Shaping a minibinder against a DinB family protein

A histidine projects from a helix of our target, a DinB family protein from Ancylomarina, at a site where several histidines lie beside a patch of nonpolar side chains.

Target sequence: MQIINASKEICGQLFHLCENLKRDEYSNCSSLLLGSSIGKHMRHIIEFFDILREGSEVGEINYDTRVRSGQIENDPLVAKDRLALIIAWLEELSVNKNLSLYLNFDQDSRAVKQVKSNLMRELAYNLEHAIHHMALIRIALNQQFPDVRVDANFGVAYSTIRYNKDQCAH

Starting minibinder, 72 residues: SKEEEELREKNDELREAILNGDEKEIEKVLAEMKEAAKKIPDPELRKALAKTLKVGEPDVIVNAVEPLLYGN

Here is the predicted structure of the unmutated complex.
């Protein structure tokens, strides 16, 4: 339950950012992002959540099947609409379920390895993955588009947020 | 690379200092990370790390360094 709420909060922060970025800001490539854009990092986050959303219906997750959509990468309104679908899906979740996670350690072979996982563990992975990209997005915003504001917790790990609240409650 | 591994280890130290609320350790580790980043051979990665370490708050920096090093 707490991980579902944290995932909804993160996706809501990303949704809000997509509402507040112009297309040319969203798709702007920069040296800070090693030649990529805020939109590319947003796409990475969204497509991982989408793979989980779609794969959870059949019980199988393979993040290597993501499409790398140019529309999500280059248009914040497309990204926003996809986040709305992800948020709607998260709002319907209530219970954990078992999943098979497919991994490809393609060094010498194309063998796909299958491991046991579950929905809450994959949400925790997606949340951590998203937070790391959000932190980099936030630094890029501060350097390039300082008038675009994000929540104080954007790109900050949940454990750090909890610690900061405890210090303030003293 | 060896330089990237050193910076990764320093980032782990930063994470622990943040969780412990140890502000003096945070400042020390950040200074050490700035010096370690100068040793990164890739000039584009070195510049990105320098900007990240200069501008960000510690609790944002700690999360931003990892995707830069892993090439997500």

That histidine is the target's His132. The binder's fourth helix lies against it and the neighboring Ala135, Leu136 and Ile139, while its third helix meets a target loop carrying Ser31, Leu32 and Leu34. All structures and changes in binding here are computed, not measured. Each step makes replacements in the working design, the best binder so far.

Step 1. Is it worth making Asp59Leu and Leu68Asn in the binder's fourth helix?

Prediction: Probably not; binding is expected to fall sharply. Asp59 rests against the target's Val156 and Thr160, and Leu68 against its Leu34 and Leu136, but the variant cannot be placed reliably. A polar amide probably suits those leucines poorly, though either replacement could be responsible.

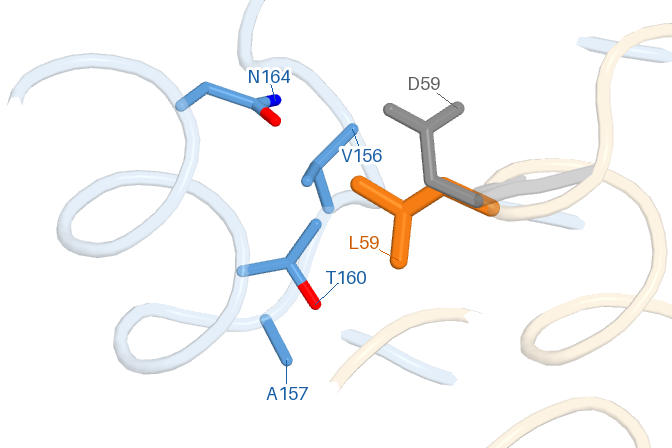
Asp59Leu overlaid on the earlier pose near target Val156 and Thr160, with the old side chain gray, the new one orange and target residues blue. Throughout, dashed lines are the polar contacts of just the one model drawn; the discussion ignores those that don't recur across predictions.

Step 2. Do Glu66Leu and Leu68Lys strengthen or weaken the complex?

Prediction: They weaken it greatly in the model, leaving no dependable pose. Leucine cannot reproduce Glu66's hydrogen bond to target His132, and lysine would bring a charge between target Leu34 and Leu136. Both are plausible costs.

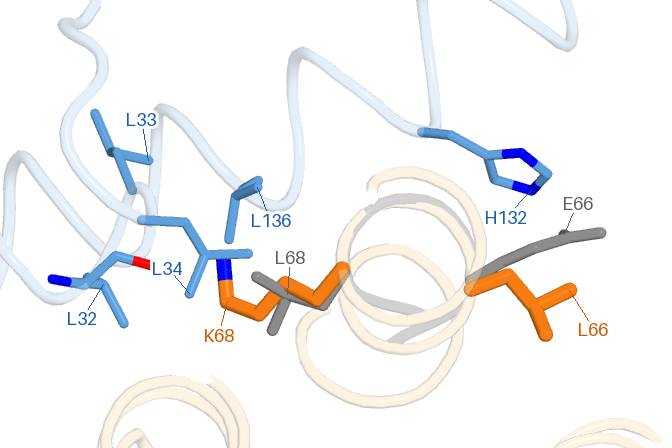
Glu66Leu and Leu68Lys overlaid on the earlier pose, with target Leu34, His132 and Leu136.

Step 3. We need a binder at least as good as the working design. Does Asn63Glu with Ala64Trp clear that bar?

Prediction: No, its computed binding falls far short, and its placement is uncertain. In the fourth helix, Asn63 touches target Ile131 and His132 and hydrogen-bonds to the backbone of Gly155, while Ala64 fits against target Ala135 and Leu136. Tryptophan may be too bulky, and glutamate lacks asparagine's hydrogen-bond donor.

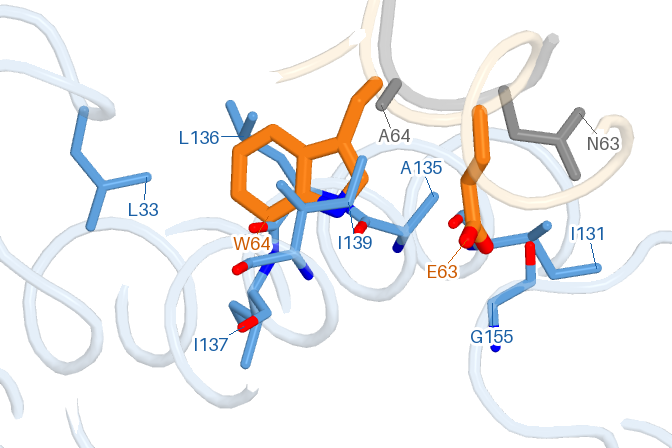
Asn63Glu and Ala64Trp overlaid on the earlier pose, with target Ile131, Ala135, Leu136 and Gly155.

Step 4. Are Glu44Met, in the third helix, and Asp59Ala worth making?

Prediction: Probably, yes; a gain in binding is expected. Glu44 only grazes the target loop, whereas methionine settles against its Leu34, a plausible nonpolar match. Ala59 keeps contact with target Val156 but not Thr160, and binder Glu66 loses its hydrogen bond to target His132. Both replacements carry forward, their separate contributions unknown.

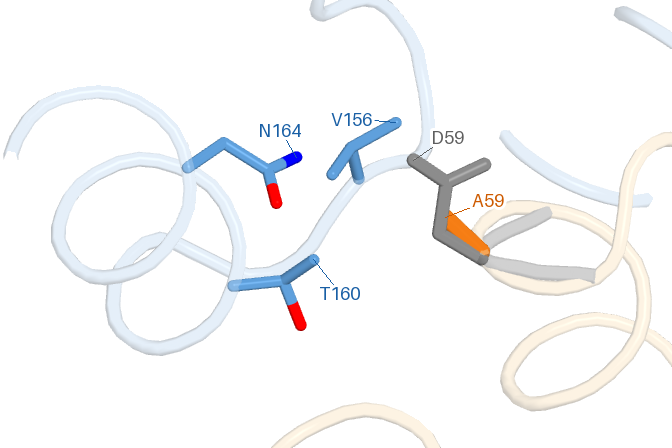
Asp59Ala beside target Val156 and Thr160.

Step 5. Does Ala48His strengthen or weaken the complex?

Prediction: It weakens the modelled complex severely. Ala48, in the third helix, sits against target Leu32 and Leu34. No reliable pose emerges with histidine, suggesting that its ring has too little room.

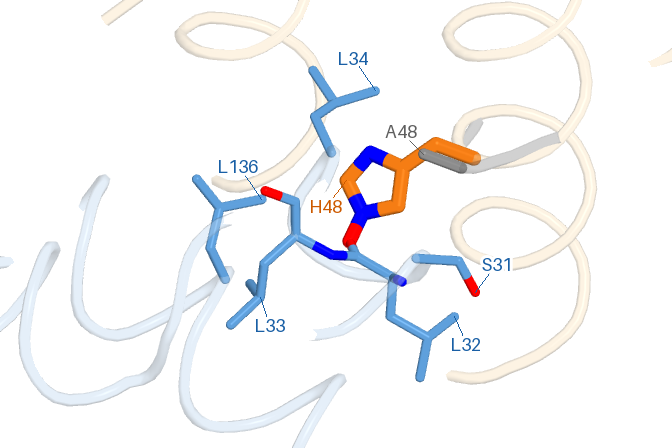
Ala48His beside target Ser31, Leu32 and Leu34.

Step 6. Is the Pro67Leu variant at least as good as the working design?

Prediction: Yes, it surpasses it in predicted binding and is kept. Proline touches target His132 and Leu136; leucine reaches His133 too. It probably fills the space better and may regularize the fourth helix. Elsewhere, binder Lys47, Lys51 and Glu66 gain contacts with target Ser31, Gln143 and His132, respectively, while binder Asn63 loses its contact with target Ile131 and a backbone hydrogen bond to His132.

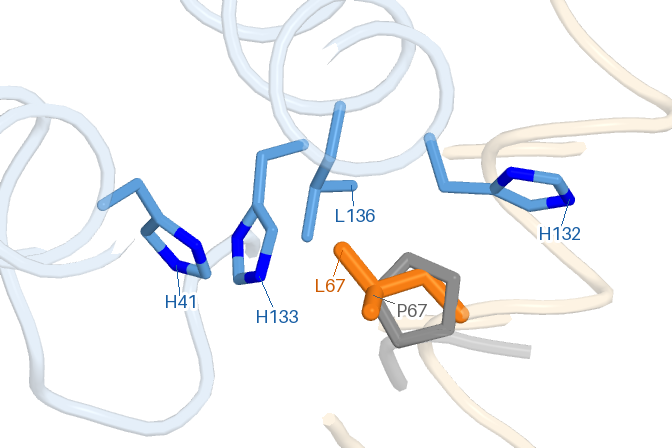
Pro67Leu among target His41, His132, His133 and Leu136.

Step 7. Would Leu45Phe and Thr52Val, both in the third helix, pay off?

Prediction: Probably not; a large drop in binding is expected. Before and after, position 45 merely brushes target Leu34 and position 52 meets target Ile139. Binder Lys47 leaves target Ser31, but binder Val55 reaches Ile139 and binder Glu57 forms a salt bridge with target Arg138. These contacts do not explain the drop.

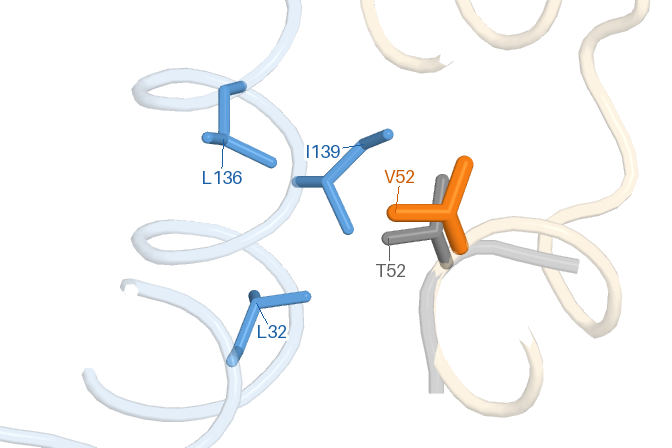
Thr52Val with target Leu32, Leu136 and Ile139.

Step 8. Do Ala48Ser and Glu66His strengthen or weaken the complex?

Prediction: They strengthen it in the model, and both join the working design. Serine retains alanine's contacts with target Leu32 and Leu34 and adds a hydrogen bond to the Leu32 backbone, apparently fitting where histidine could not. His66 lies against target His132, as glutamate did. The new bond is an attractive explanation, but neither replacement is tested alone.

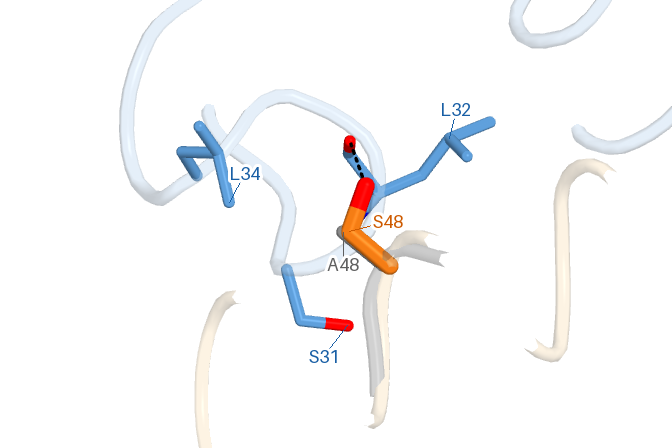
Ala48Ser beside target Ser31, Leu32 and Leu34.

Step 9. Does the Leu67Pro variant measure up to the working design?

Prediction: No, its expected binding falls far short. Restoring proline removes the contact with target His133, and binder Lys47 loses target Ser31. This reversal supports the lesson of step 6, and leucine stays.

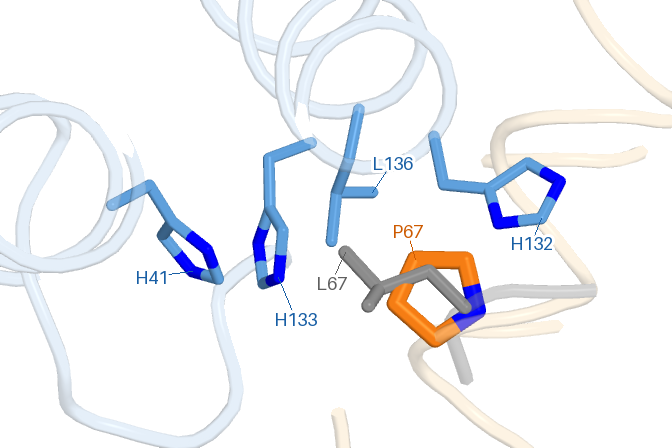
Leu67Pro among target His132, His133 and Leu136.

Step 10. Is it worth pairing Asn20Ser, in the first helix, with Ala64Lys?

Prediction: Probably not; computed binding drops steeply, with no trustworthy pose. Asn20 hardly reaches target Tyr163, so suspicion falls on position 64. Lysine, like tryptophan earlier, may overcrowd target Ala135 and Leu136.

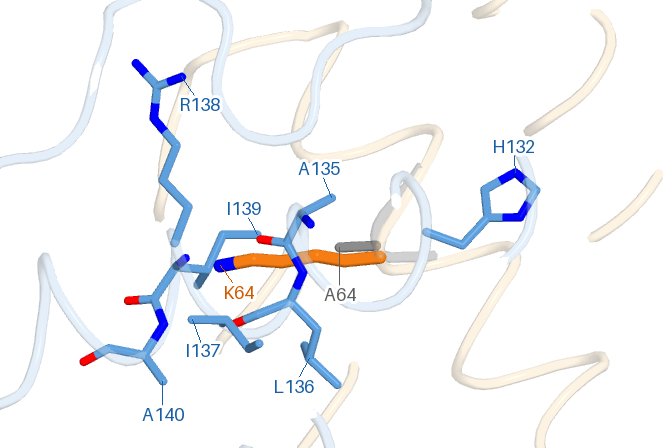
Ala64Lys overlaid on the earlier pose, with target Ala135, Leu136 and Ile139.

Step 11. Do Ala59Leu and His66Leu tighten or loosen the complex?

Prediction: They are expected to loosen it greatly. Ala59 touches target Val156 and His66 touches target His132, but the variant's contacts cannot be read with confidence. Each leucine has now appeared in two unfavorable pairs, hinting that extra nonpolar bulk is unwelcome here.

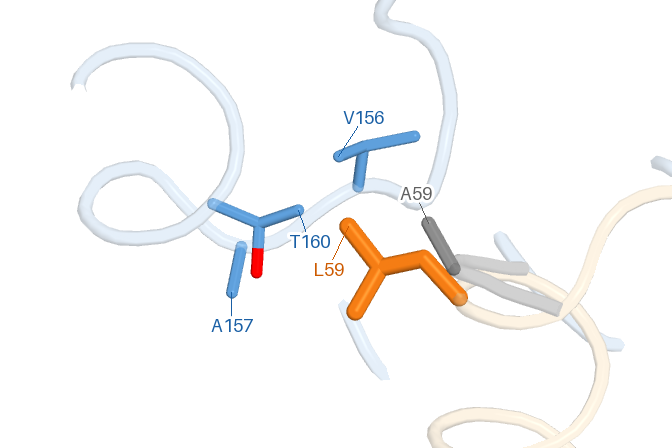
Ala59Leu overlaid on the earlier pose, with target Val156, Ala157 and Thr160.

Step 12. Does Leu68Ile clear the bar set by the working design?

Prediction: No, it falls short in predicted binding. Leucine spans target Leu34 and Leu136, whereas isoleucine reaches only Leu136. The two are equal in size and both nonpolar, so the position of the branch seems to matter.

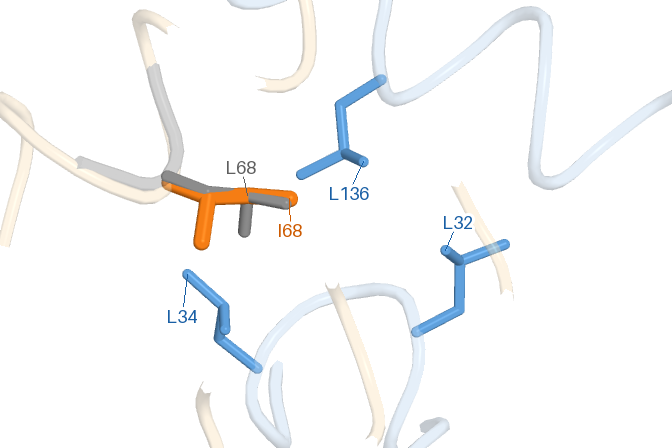
Leu68Ile with target Leu32, Leu34 and Leu136.

Step 13. Are Thr52Met and, at the binder's tail, Asn72Ser worthwhile?

Prediction: Probably not; much weaker binding is expected. Methionine keeps threonine's contact with target Ile139, but Ser72 lacks Asn72's backbone hydrogen bond to target His133. Binder Leu19, Lys47 and Ser48 also lose target Ser159, Ser31 and Leu34, respectively, suggesting a shift in how the binder sits.

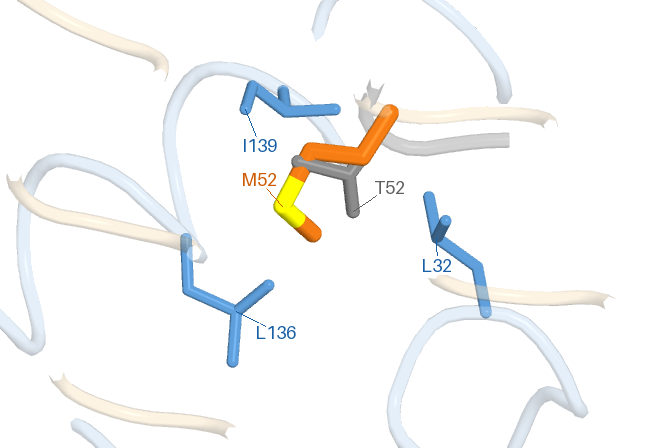
Thr52Met with target Leu32, Leu136 and Ile139.

Step 14. Do Lys47Arg and Asn72Gln strengthen or weaken the complex?

Prediction: They weaken the modelled complex sharply. In the third helix, Arg47 gives up lysine's contact with target Ser31, and Ser48 loses target Leu34. Gln72 skims Leu34 instead of bonding to target His133. Similar chemistry in a longer side chain may not preserve the fit.

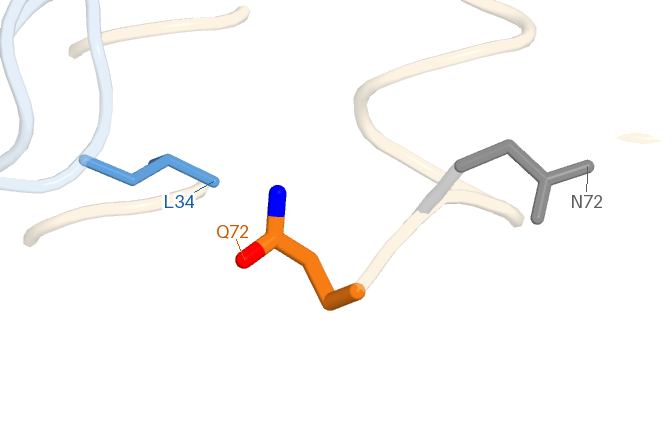
Asn72Gln near target Leu34, with the old binder overlaid on the new pose.

Step 15. Is a variant with Lys51Leu and Val55Gly at least the equal of the working design?

Prediction: Yes, it surpasses it in computed binding, and both replacements are kept. Leu51, in the third helix, forfeits lysine's hydrogen bond to target Ser31 but keeps the contact with target Leu32 and the backbone hydrogen bond to target Gln143. Neither residue at loop position 55 steadily touches the target, and binder Thr52 loses target Ile139. Leucine may suit Leu32 better, or glycine may relax the loop; the contacts leave this open.

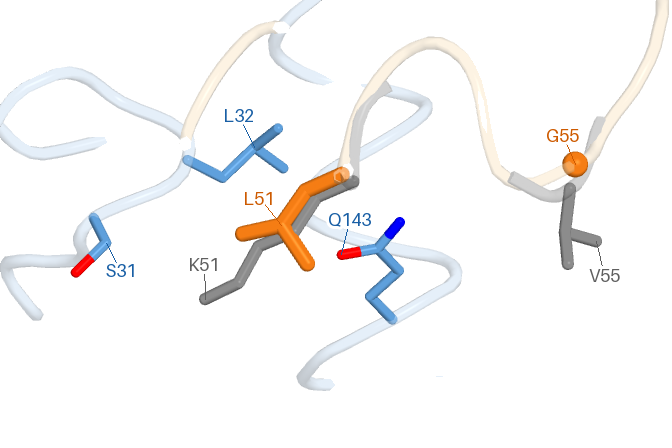
Lys51Leu and Val55Gly with target Ser31, Leu32 and Gln143.

Step 16. Is there anything to gain from Leu7Met and Glu25Ala?

Prediction: Not for binding; essentially no change is expected. These positions, in the binder's first and second helices, make no lasting target contact before or after. The working design stays as it is.

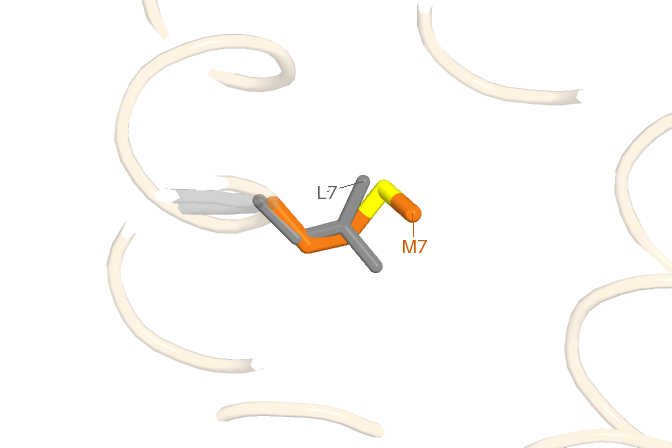
Leu7Met, with no target residue near enough to draw.

Step 17. Does Asn72Thr strengthen or weaken the complex?

Prediction: It does neither appreciably in the model. Asn72 now only grazes target His44, His129 and His133, while threonine rests against the first two. Closer contact brings no clear predicted benefit, so asparagine remains.

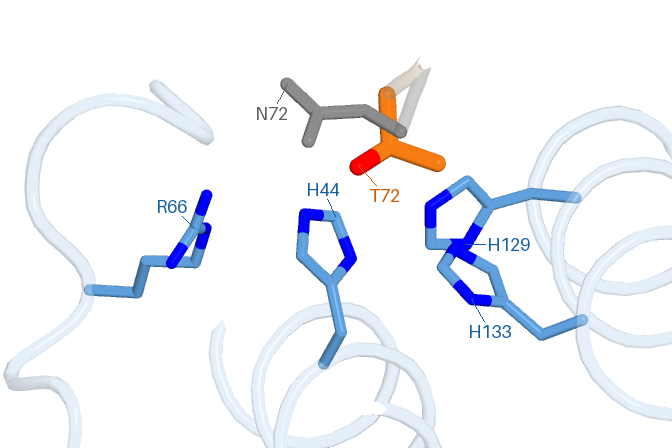
Asn72Thr with target His44, His129 and His133.

The best design overall comes from step 15 and is predicted to bind far better than the start. It carries Glu44Met, Ala48Ser, Lys51Leu, Val55Gly, Asp59Ala, Glu66His and Pro67Leu.

Final sequence: SKEEEELREKNDELREAILNGDEKEIEKVLAEMKEAAKKIPDPMLRKSLALTLKGGEPAVIVNAVHLLLYGN

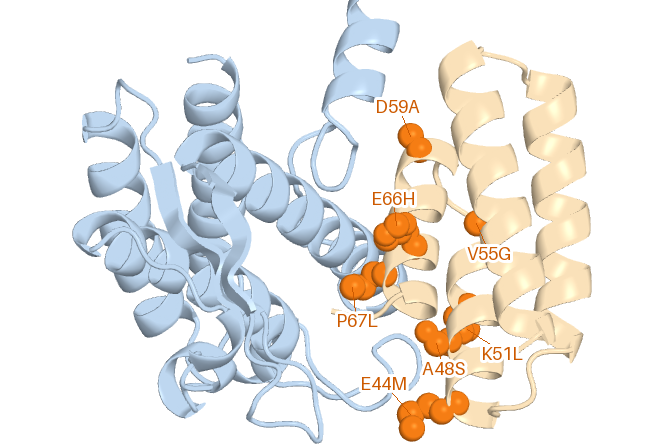
The final complex, with the target pale blue, the binder pale orange and side chains that differ from the start as orange spheres.

What does this target want from a binder? The predictions favor a closely fitted, largely nonpolar face on the fourth helix. Leucine at 67 covers target His132, His133 and Leu136, and leucine at 68 bridges target Leu34 and Leu136; single replacements support both choices. Position 64 appears to need a small residue such as alanine. Completing this face are Val60, never varied, against target Ala135, Arg138 and Ile139; Asn63, bonded to the backbone of target Gly155; and His66, against target His132.

On the third helix, the predictions favor a small side chain at 48, where serine can bond to the target loop's backbone. Around it, nonpolar Met44 and Leu51 meet the loop's leucines and Lys47 meets its serine, although the evidence for these three comes from paired replacements.

The predictions argue most directly against histidine at binder position 48, proline at 67 and isoleucine at 68. Paired replacements also caution against bulk at 64, polar or charged residues at 68, leucine at 59 or 66, and valine or methionine at 52.